# Tuning a nanobody against a Halomonas META domain protein

The surface this nanobody covers is a stretch of beta strands and the loops beside them, a mix of greasy, polar and charged side chains. It belongs to a META domain-containing protein from Halomonas, and the sequence shown may be just one domain. Every structure and binding outcome here is a computational prediction, with nothing measured at the bench.

Target: MLAACSSAPKDTAETPVADDAKLYGPVVGERWNLLLVGTNERLSLPETPFFRIGKDGRVSGHDGCNRFTGRVQLGDNERIAFSELASTRMACPDQESVQRVTAMLENAYRYLIDHDRLVFFGPDSRVLGGWRQAN

Starting nanobody: QVQLQESGGGLEQPGGSLRLSCATSGVTSSIGAVGWYRQAPGKQRELVATFFKNGSTNYADFVEGRFTISRDNAKNTVYLQMNGLRPEDTAVYYCHALVISPGEDNFDDYWGQGTQVTVSS

Backbone model:
Amino acid sequence: MLAACSSAPKDTAETPVADDAKLYGPVVGERWNLLLVGTNERLSLPETPFFRIGKDGRVSGHDGCNRFTGRVQLGDNERIAFSELASTRMACPDQESVQRVTAMLENAYRYLIDHDRLVFFGPDSRVLGGWRQAN
Amino acid sequence: QVQLQESGGGLEQPGGSLRLSCATSGVTSSIGAVGWYRQAPGKQRELVATFFKNGSTNYADFVEGRFTISRDNAKNTVYLQMNGLRPEDTAVYYCHALVISPGEDNFDDYWGQGTQVTVSS
Repeated sequence: MLAACSSAPKDTAETPVADDAKLYGPVVGERWNLLLVGTNERLSLPETPFFRIGKDGRVSGHDGCNRFTGRVQLGDNERIAFSELASTRMACPDQESVQRVTAMLENAYRYLIDHDRLVFFGPDSRVLGGWRQAN
Repeated sequence: QVQLQESGGGLEQPGGSLRLSCATSGVTSSIGAVGWYRQAPGKQRELVATFFKNGSTNYADFVEGRFTISRDNAKNTVYLQMNGLRPEDTAVYYCHALVISPGEDNFDDYWGQGTQVTVSS
């Protein structure tokens, strides 16, 4: 049973960053546009895939055909894990390319940022693909 | 033209040690990662260890703490210290480098020629 109007709106003052669940780091907050699958393959999709990771551990973006959302966890040593990726279901002429994009995110294990480039690696340190920071 | 030169392989007894070296040259851009892979006869090439540009490392589970990857920036060399060698470690060990060039879209993979490590049974 909820106490009606028992409290003011829960606009938690975020003055001190006391939320231990907040994500930090150079990968957070930026828009990343897909550049490569693997080390040298560019995809041709109706829209360039992109994503953005929020401080709250949510990811949102576009897989080239559909918008998607999901969750992300960051750990020590640039560990990264995407989960719960869900997309809208608009018709897409190249589902195989879209699946390669989403598989890259689902298999991402570590990342590296070098200037405006973000690289994802799998557990075996193989390059899954690369993204470019949007400005 | 990036070149990778491996050295330090050889024949060793079980329980022994070897130190592999991978010297990089010809790099005019950023090396994102340098690592060691191995391939035994009839098997697929598999990760041993990786040293990332930011200093972090990744090891395959079979390493079990026996190997240590490190970098000497002054010499542009990455090392694999292999202790507690076992006959199952017998393989050709390859150095690999991922190069990220600011002016190019593609990343480049470079592989060394390999160095043989043999652990007697």

Residues are numbered sequentially along each chain, without an antibody numbering scheme. Swaps are always in the nanobody, whose binding loops are CDR1, CDR2 and CDR3. Each candidate is built from, and compared with, the best design so far, which at first is the starting nanobody.

1. What does E104Y do in CDR3? Prediction: binding stays about the same, and the starting design is kept. Both glutamate and tyrosine hydrogen-bond to target R117 through their own backbone. Because that link needs no particular side chain, the position can probably trade a charge for a ring at little cost.

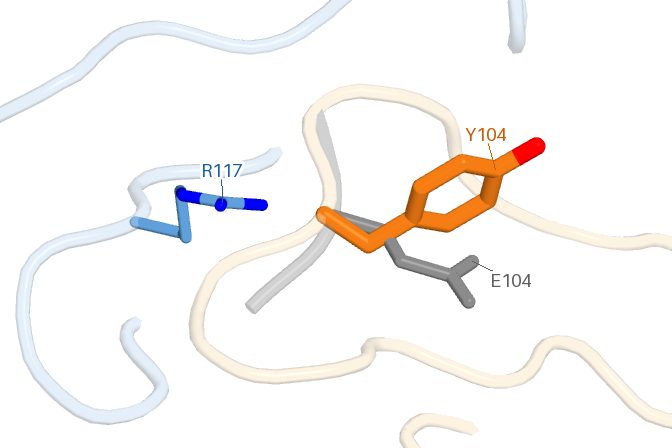
E104Y beside target R117, with the old side chain in gray, the new one in orange and target residues in blue. Dashes in these pictures mark polar contacts in a single prediction; the description keeps to bonds found in a majority of the models.

2. How does N54W/S56G/T57N/D105E fare, spanning CDR2 and CDR3? Prediction: it binds worse and is dropped. The tryptophan keeps the hydrogen bond to target E78 and spreads over target Y111 and L112, while the glycine nearly lets go of target N77. Position 57 retains its backbone bond to target R110. The longer acid at 105 still pairs with target R42 but loses the salt bridge to R132. That loss is a plausible cost, though no single swap can be blamed.

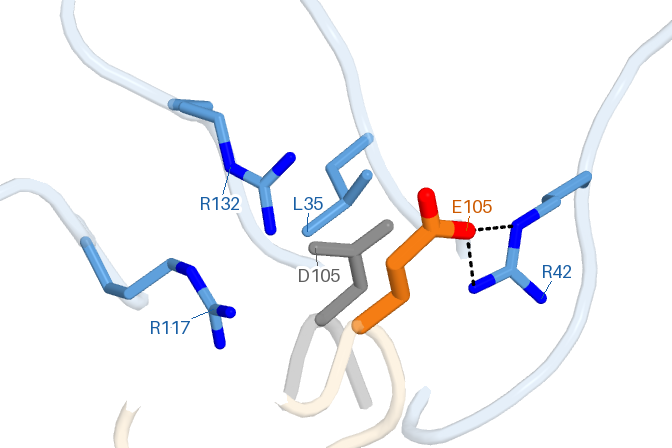
D105E with target L35, R42, R117 and R132, the old binder laid onto the new pose.

3. What about T50I/N54S in CDR2 together with S101T/D109Y in CDR3? Prediction: binding is little changed, so none is adopted. Isoleucine rests against target S125 without threonine's hydrogen bond, serine preserves the bond to target E78, and position 101 still only grazes target R117. Where aspartate hardly reached target T39, the new tyrosine lies against T39 and V127 and bonds to the V127 backbone. Gains and losses may cancel, or all may be minor.

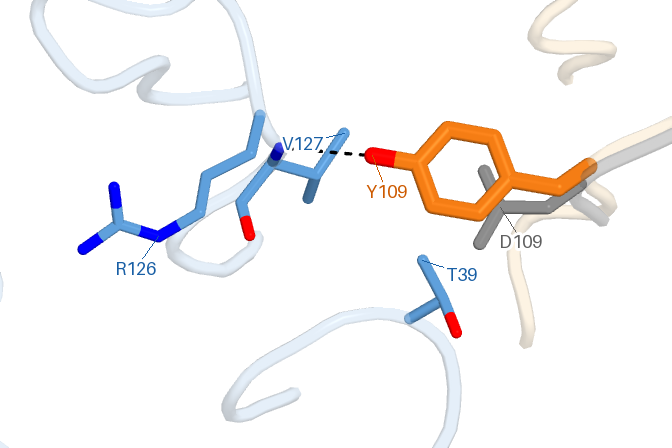
D109Y with target T39, R126 and V127.

4. What happens when E104D shortens an acid in CDR3? Prediction: there is no appreciable change in binding, and the swap is set aside. The backbone bond to target R117 persists, and the backbone of nanobody S101 now bonds to R117 too, without evident benefit. As with tyrosine, the side chain at 104 seems to matter little.

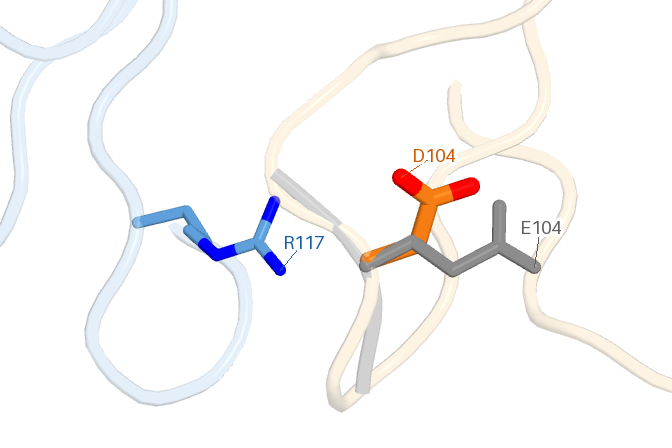
E104D beside target R117.

5. How does T50V play out in CDR2? Prediction: the candidate binds about as well as the starting design, which stays in place. Valine has nearly the shape of threonine, with a methyl where the hydroxyl was. It still touches target S125 but cannot hydrogen-bond to it, which suggests that bond is worth little.

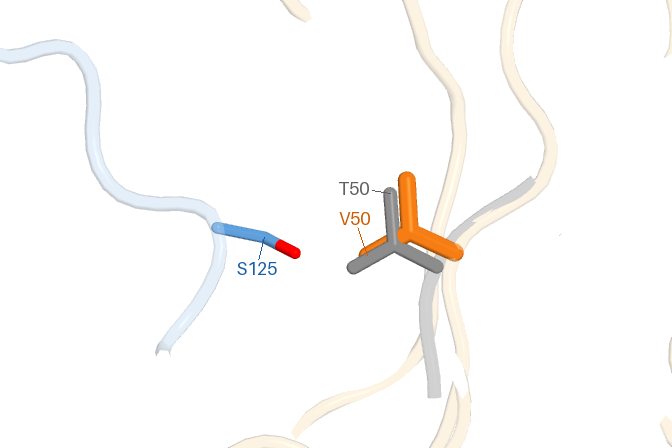
T50V beside target S125.

6. What follows from F107H in CDR3? Prediction: the swap diminishes binding and is discarded. Phenylalanine nestles among target L36, T39, V119, V127 and G130, and makes a backbone-to-backbone hydrogen bond with T39. Histidine keeps that bond but loses V127 and G130. Nearby, nanobody E104 and N106 release target R117 and N40, respectively. A smaller, more polar ring appears to suit this largely hydrophobic patch poorly.

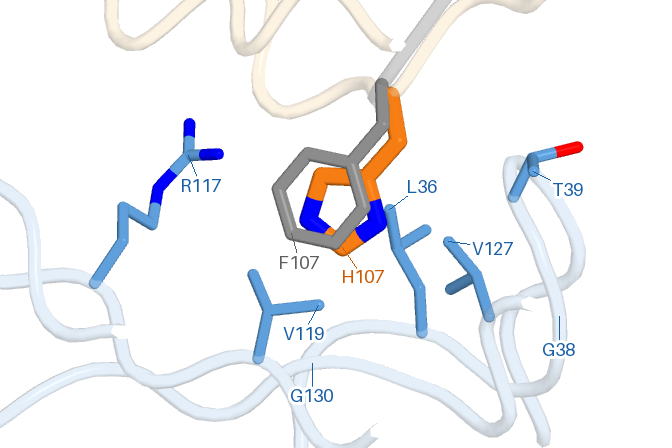
F107H among target L36, T39, V119, V127 and G130.

7. And F107N, at the same position? Prediction: binding is far worse, and phenylalanine stays. The model cannot place this candidate on the target with confidence, so its contacts cannot be trusted. A small amide would be expected to leave much of the ring's space empty while bringing polar atoms into greasy surroundings.

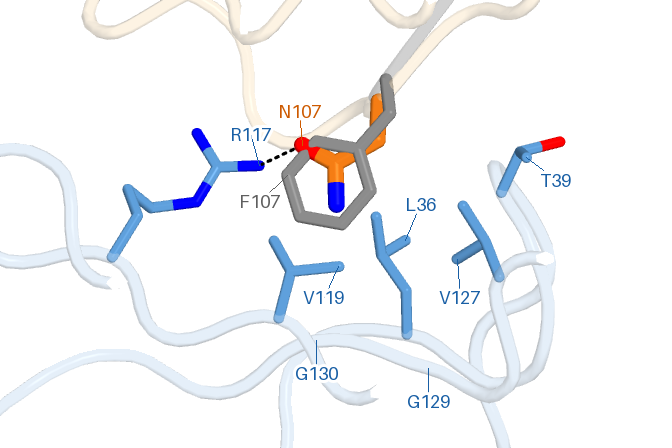
F107N with target L36, T39, V119, V127 and G130.

8. What does D105L do in CDR3? Prediction: it sharply diminishes binding and goes no further. Aspartate sits against target L35 and R42 and forms salt bridges with R42 and R132. Leucine is similar in size but uncharged, and retains only a touch on R42. The likely lesson is that these target arginines need a negative partner.

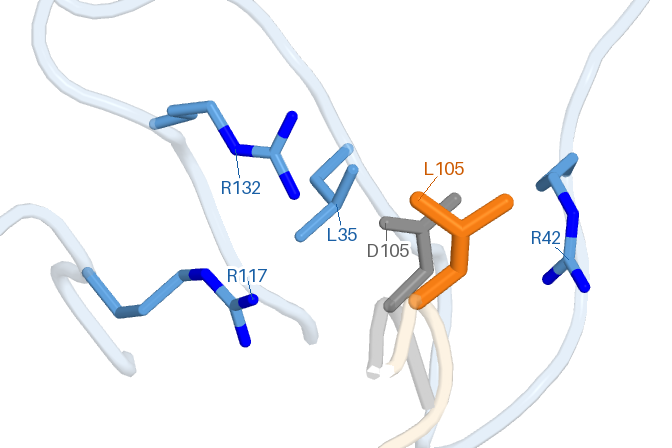
D105L with target L35, R42, R117 and R132.

9. How does T50N compare in CDR2? Prediction: this candidate binds worse, so threonine remains. Asparagine touches target S125 without the hydrogen bond, and nanobody I100 gains contact with target R117. Valine gave up the same bond harmlessly, so the contacts do not explain the drop. Shape may: threonine, valine and isoleucine all branch right next to the backbone, which suits a beta strand, and asparagine does not.

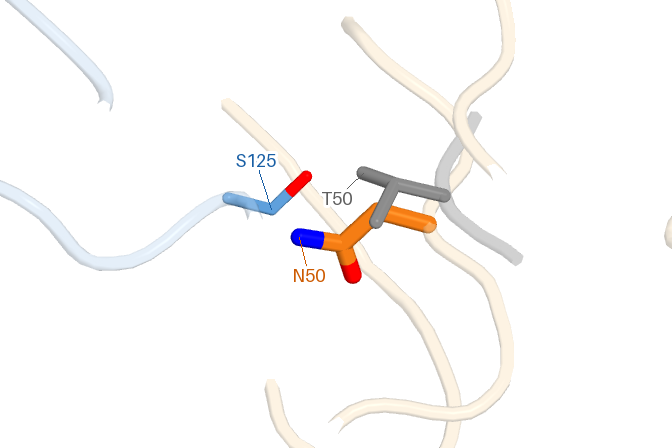
T50N beside target S125.

10. What is the effect of S30R in CDR1? Prediction: binding is diminished, and the swap is left behind. Serine hydrogen-bonds to target D114. Arginine might seem a natural partner for that acid, yet it finds no lasting contact with the target. Nanobody S56 also leaves target N77, while I100 picks up target R117. The long side chain may simply be a poor fit here.

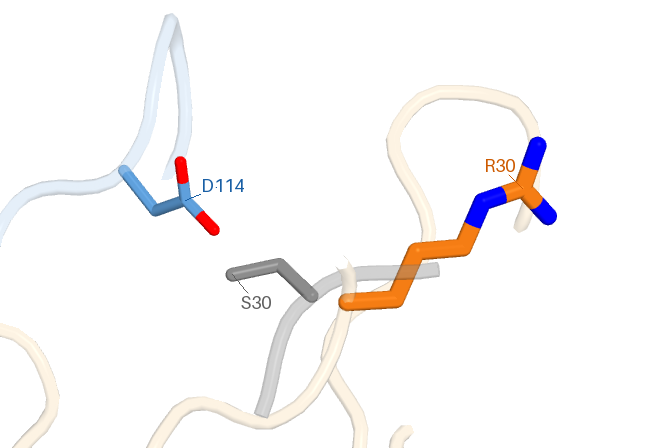
S30R near target D114.

11. What does S56R bring to CDR2? Prediction: the nanobody binds worse, and serine is retained. Serine merely leans on target N77, whereas arginine hydrogen-bonds to it and forms a salt bridge with target E78. Elsewhere, however, nanobody S30 and I100 lose their links to target D114, and T50 loses its close fit against target S125. The local gain seems to come at the expense of the wider interface.

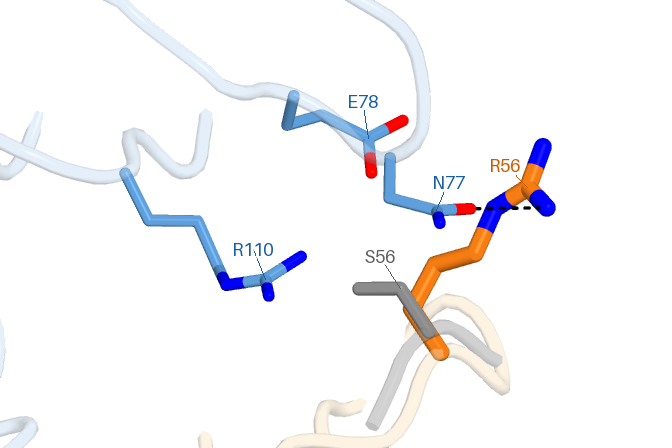
S56R with target N77, E78 and R110.

12. What happens when D109E lengthens an acid in CDR3? Prediction: the swap boosts binding, and this candidate becomes the best design so far. Aspartate only skims target T39, while glutamate settles against it. The extra methylene probably supplies reach while preserving the charge. Contact with T39 may not be the whole story, since tyrosine also reached it in candidate 3, where the combined swaps brought no net gain.

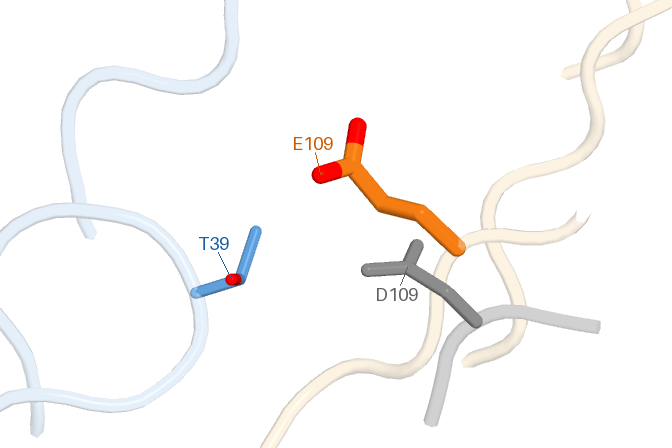
D109E beside target T39.

13. With E109 in place, how does N106F do in CDR3? Prediction: binding is worse, so the swap is not taken up. Phenylalanine lies against target N40, as asparagine did, and finds no new partner. Next door, nanobody D105 loses its close fit against target R42. The bulky ring may disturb that important neighbour while offering nothing in return.

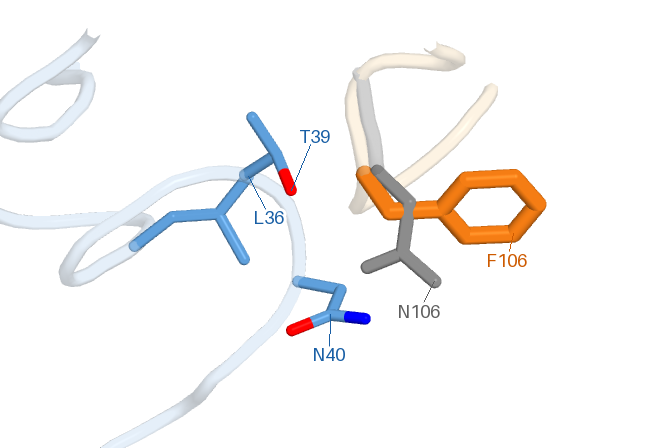
N106F with target L36, T39 and N40.

14. What does K53R change in CDR2? Prediction: it diminishes binding, and the D109E design stands. Lysine and arginine both rest against target D114 and form a salt bridge with it. The visible difference lies elsewhere, as nanobody T50 no longer fits closely against target S125. The bulkier charged group may nudge the loop, but the contacts give no firm explanation.

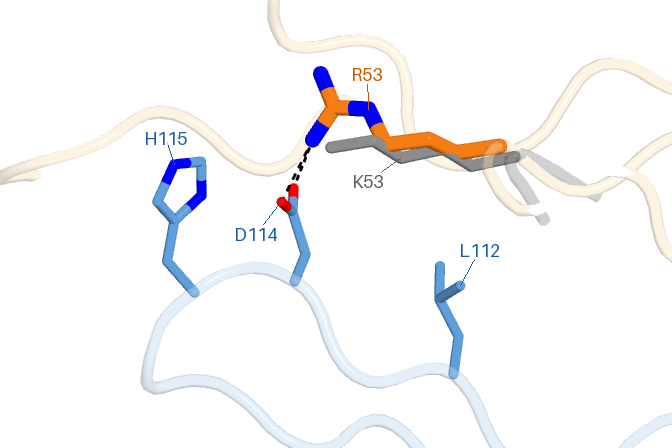
K53R with target L112, D114 and H115.

15. How do F52I/N54R/S56T in CDR2 and L98Y in CDR3 work together? Prediction: binding is roughly level, and the set is not carried forward. Isoleucine keeps phenylalanine's contacts with target R110 and F121. Arginine gives up the hydrogen bond to target E78, while threonine keeps its own bond to E78 and adds contact with R110. Tyrosine extends beyond leucine's partners, target F121 and V127, to touch T39 and hydrogen-bond with R126 and the V127 backbone. Other contacts shift both ways, including nanobody F107 losing target G130, so the gains may be offset.

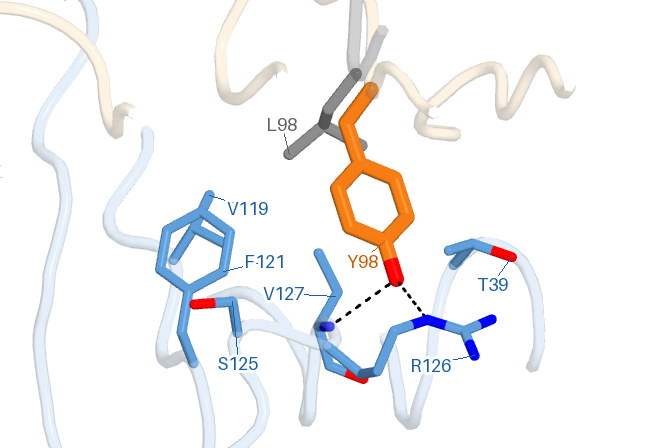
L98Y with target T39, V119, F121, S125, R126 and V127.

16. What comes of N58Q in CDR2? Prediction: it binds better and joins D109E in the best design so far. Asparagine lies along target R110 and hydrogen-bonds to target S125 and the P123 backbone. Glutamine keeps all of this, while adding a hydrogen bond to R110 and contact with target Y109. The longer amide apparently reaches new partners without abandoning the old ones.

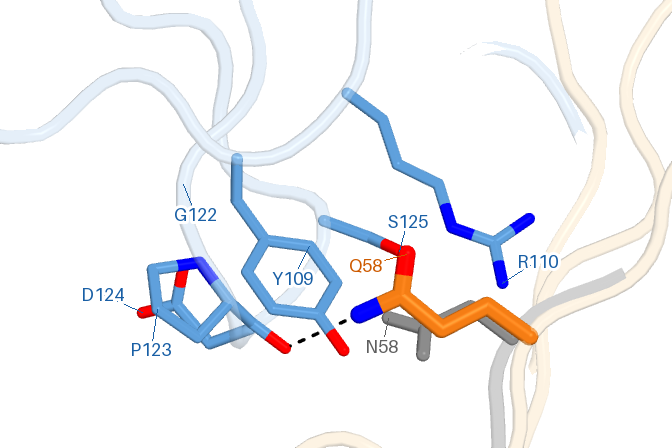
N58Q with target Y109, R110, P123 and S125.

17. What about A33T/K53R/L98F/E104D, across all three loops? Prediction: the combination boosts binding, and every swap is carried forward. Threonine meets target F121, where alanine had no steady partner. Phenylalanine adds target V119 to leucine's contacts with F121 and V127. R53 keeps the salt bridge to target D114, and D104 the backbone bond to target R117. Elsewhere, nanobody N106 gains a bond to target R42, S56 trades its bond to target E78 for one to R110, and S30 lets go of D114. On earlier designs, K53R alone was unfavorable and E104D neutral. Fuller coverage of the hydrophobic patch is therefore a reasonable guess at the cause, though neither A33T nor L98F is tested alone.

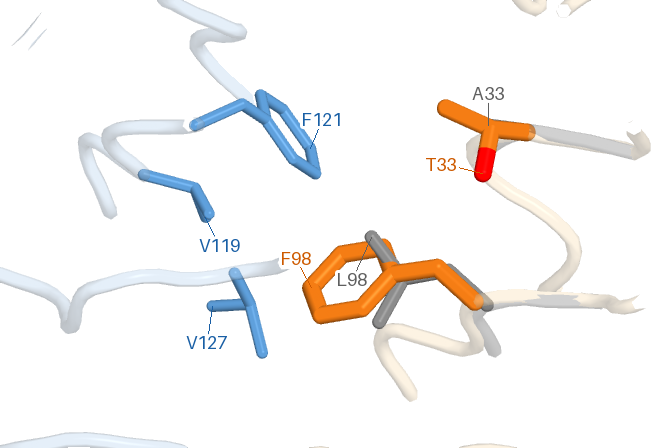
L98F and A33T with target V119, F121 and V127, the old binder laid onto the new pose.

18. What does F107L do in CDR3 of this design? Prediction: the candidate binds far worse and is dropped. Leucine retains target L36, T39 and V119 and the backbone bond to T39, but loses V127 and G130, just as histidine did. Nanobody I100 and S101 also release target R117, although the D105 backbone gains a bond to it. Greasiness alone seems insufficient, and the patch probably needs the breadth of a flat, nonpolar ring.

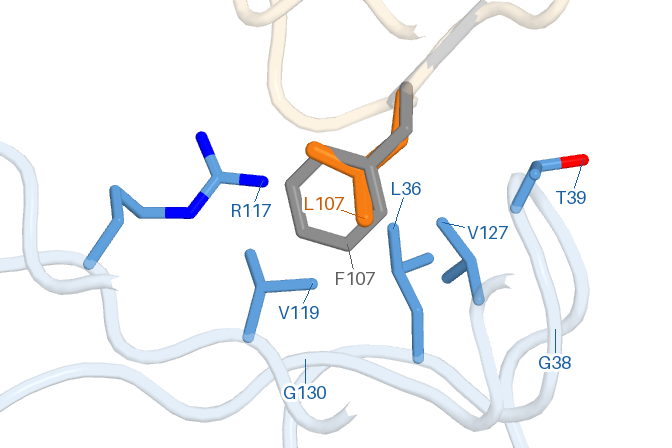
F107L among target L36, T39, V119, V127 and G130.

The overall best is candidate 17, carrying A33T/K53R/N58Q/L98F/E104D/D109E. It is predicted to bind far better than the starting nanobody, and its interface is modelled with confidence.

Final nanobody: QVQLQESGGGLEQPGGSLRLSCATSGVTSSIGTVGWYRQAPGKQRELVATFFRNGSTQYADFVEGRFTISRDNAKNTVYLQMNGLRPEDTAVYYCHAFVISPGDDNFDEYWGQGTQVTVSS

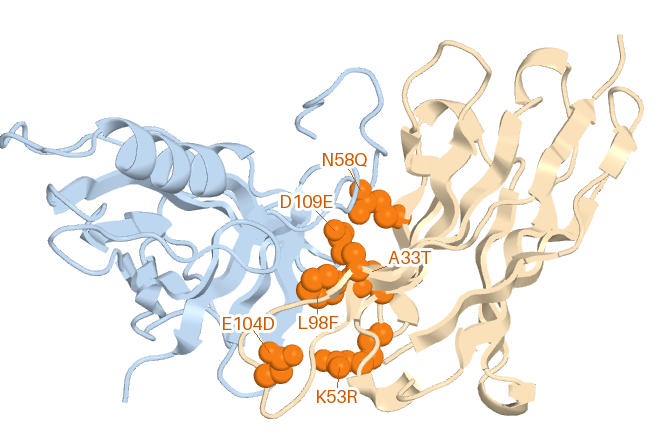
The whole final complex, with the target in pale blue, the nanobody in pale orange and the side chains that differ from the start as orange spheres.

So what does this target want? Above all, the predictions favor phenylalanine at nanobody position 107, set among target L36, T39, V119, V127 and G130, and aspartate at 105, paired with target R132 in the final model. Nanobody F98, T33 and F52 cover the neighbouring surface around target F121, though their separate contributions are untested.

Around that core, the predictions favor slightly longer side chains of unchanged chemistry at 58 and 109. Nanobody Q58 bridges target Y109, P123 and S125, while nanobody E109 ends up against target T39 and V127, with a salt bridge to R126. Position 50 appears to prefer a beta-branched residue, and 104, which binds through its backbone, tolerates varied side chains. A positive charge at 53 pairs with target D114, but arginine shows no advantage of its own over lysine.

The predictions disfavor a smaller or more polar residue at 107, loss of the charge at 105, asparagine at 50, phenylalanine at 106, and arginine at 30 or 56. In these models, a new contact is most promising when the rest of the interface stays seated.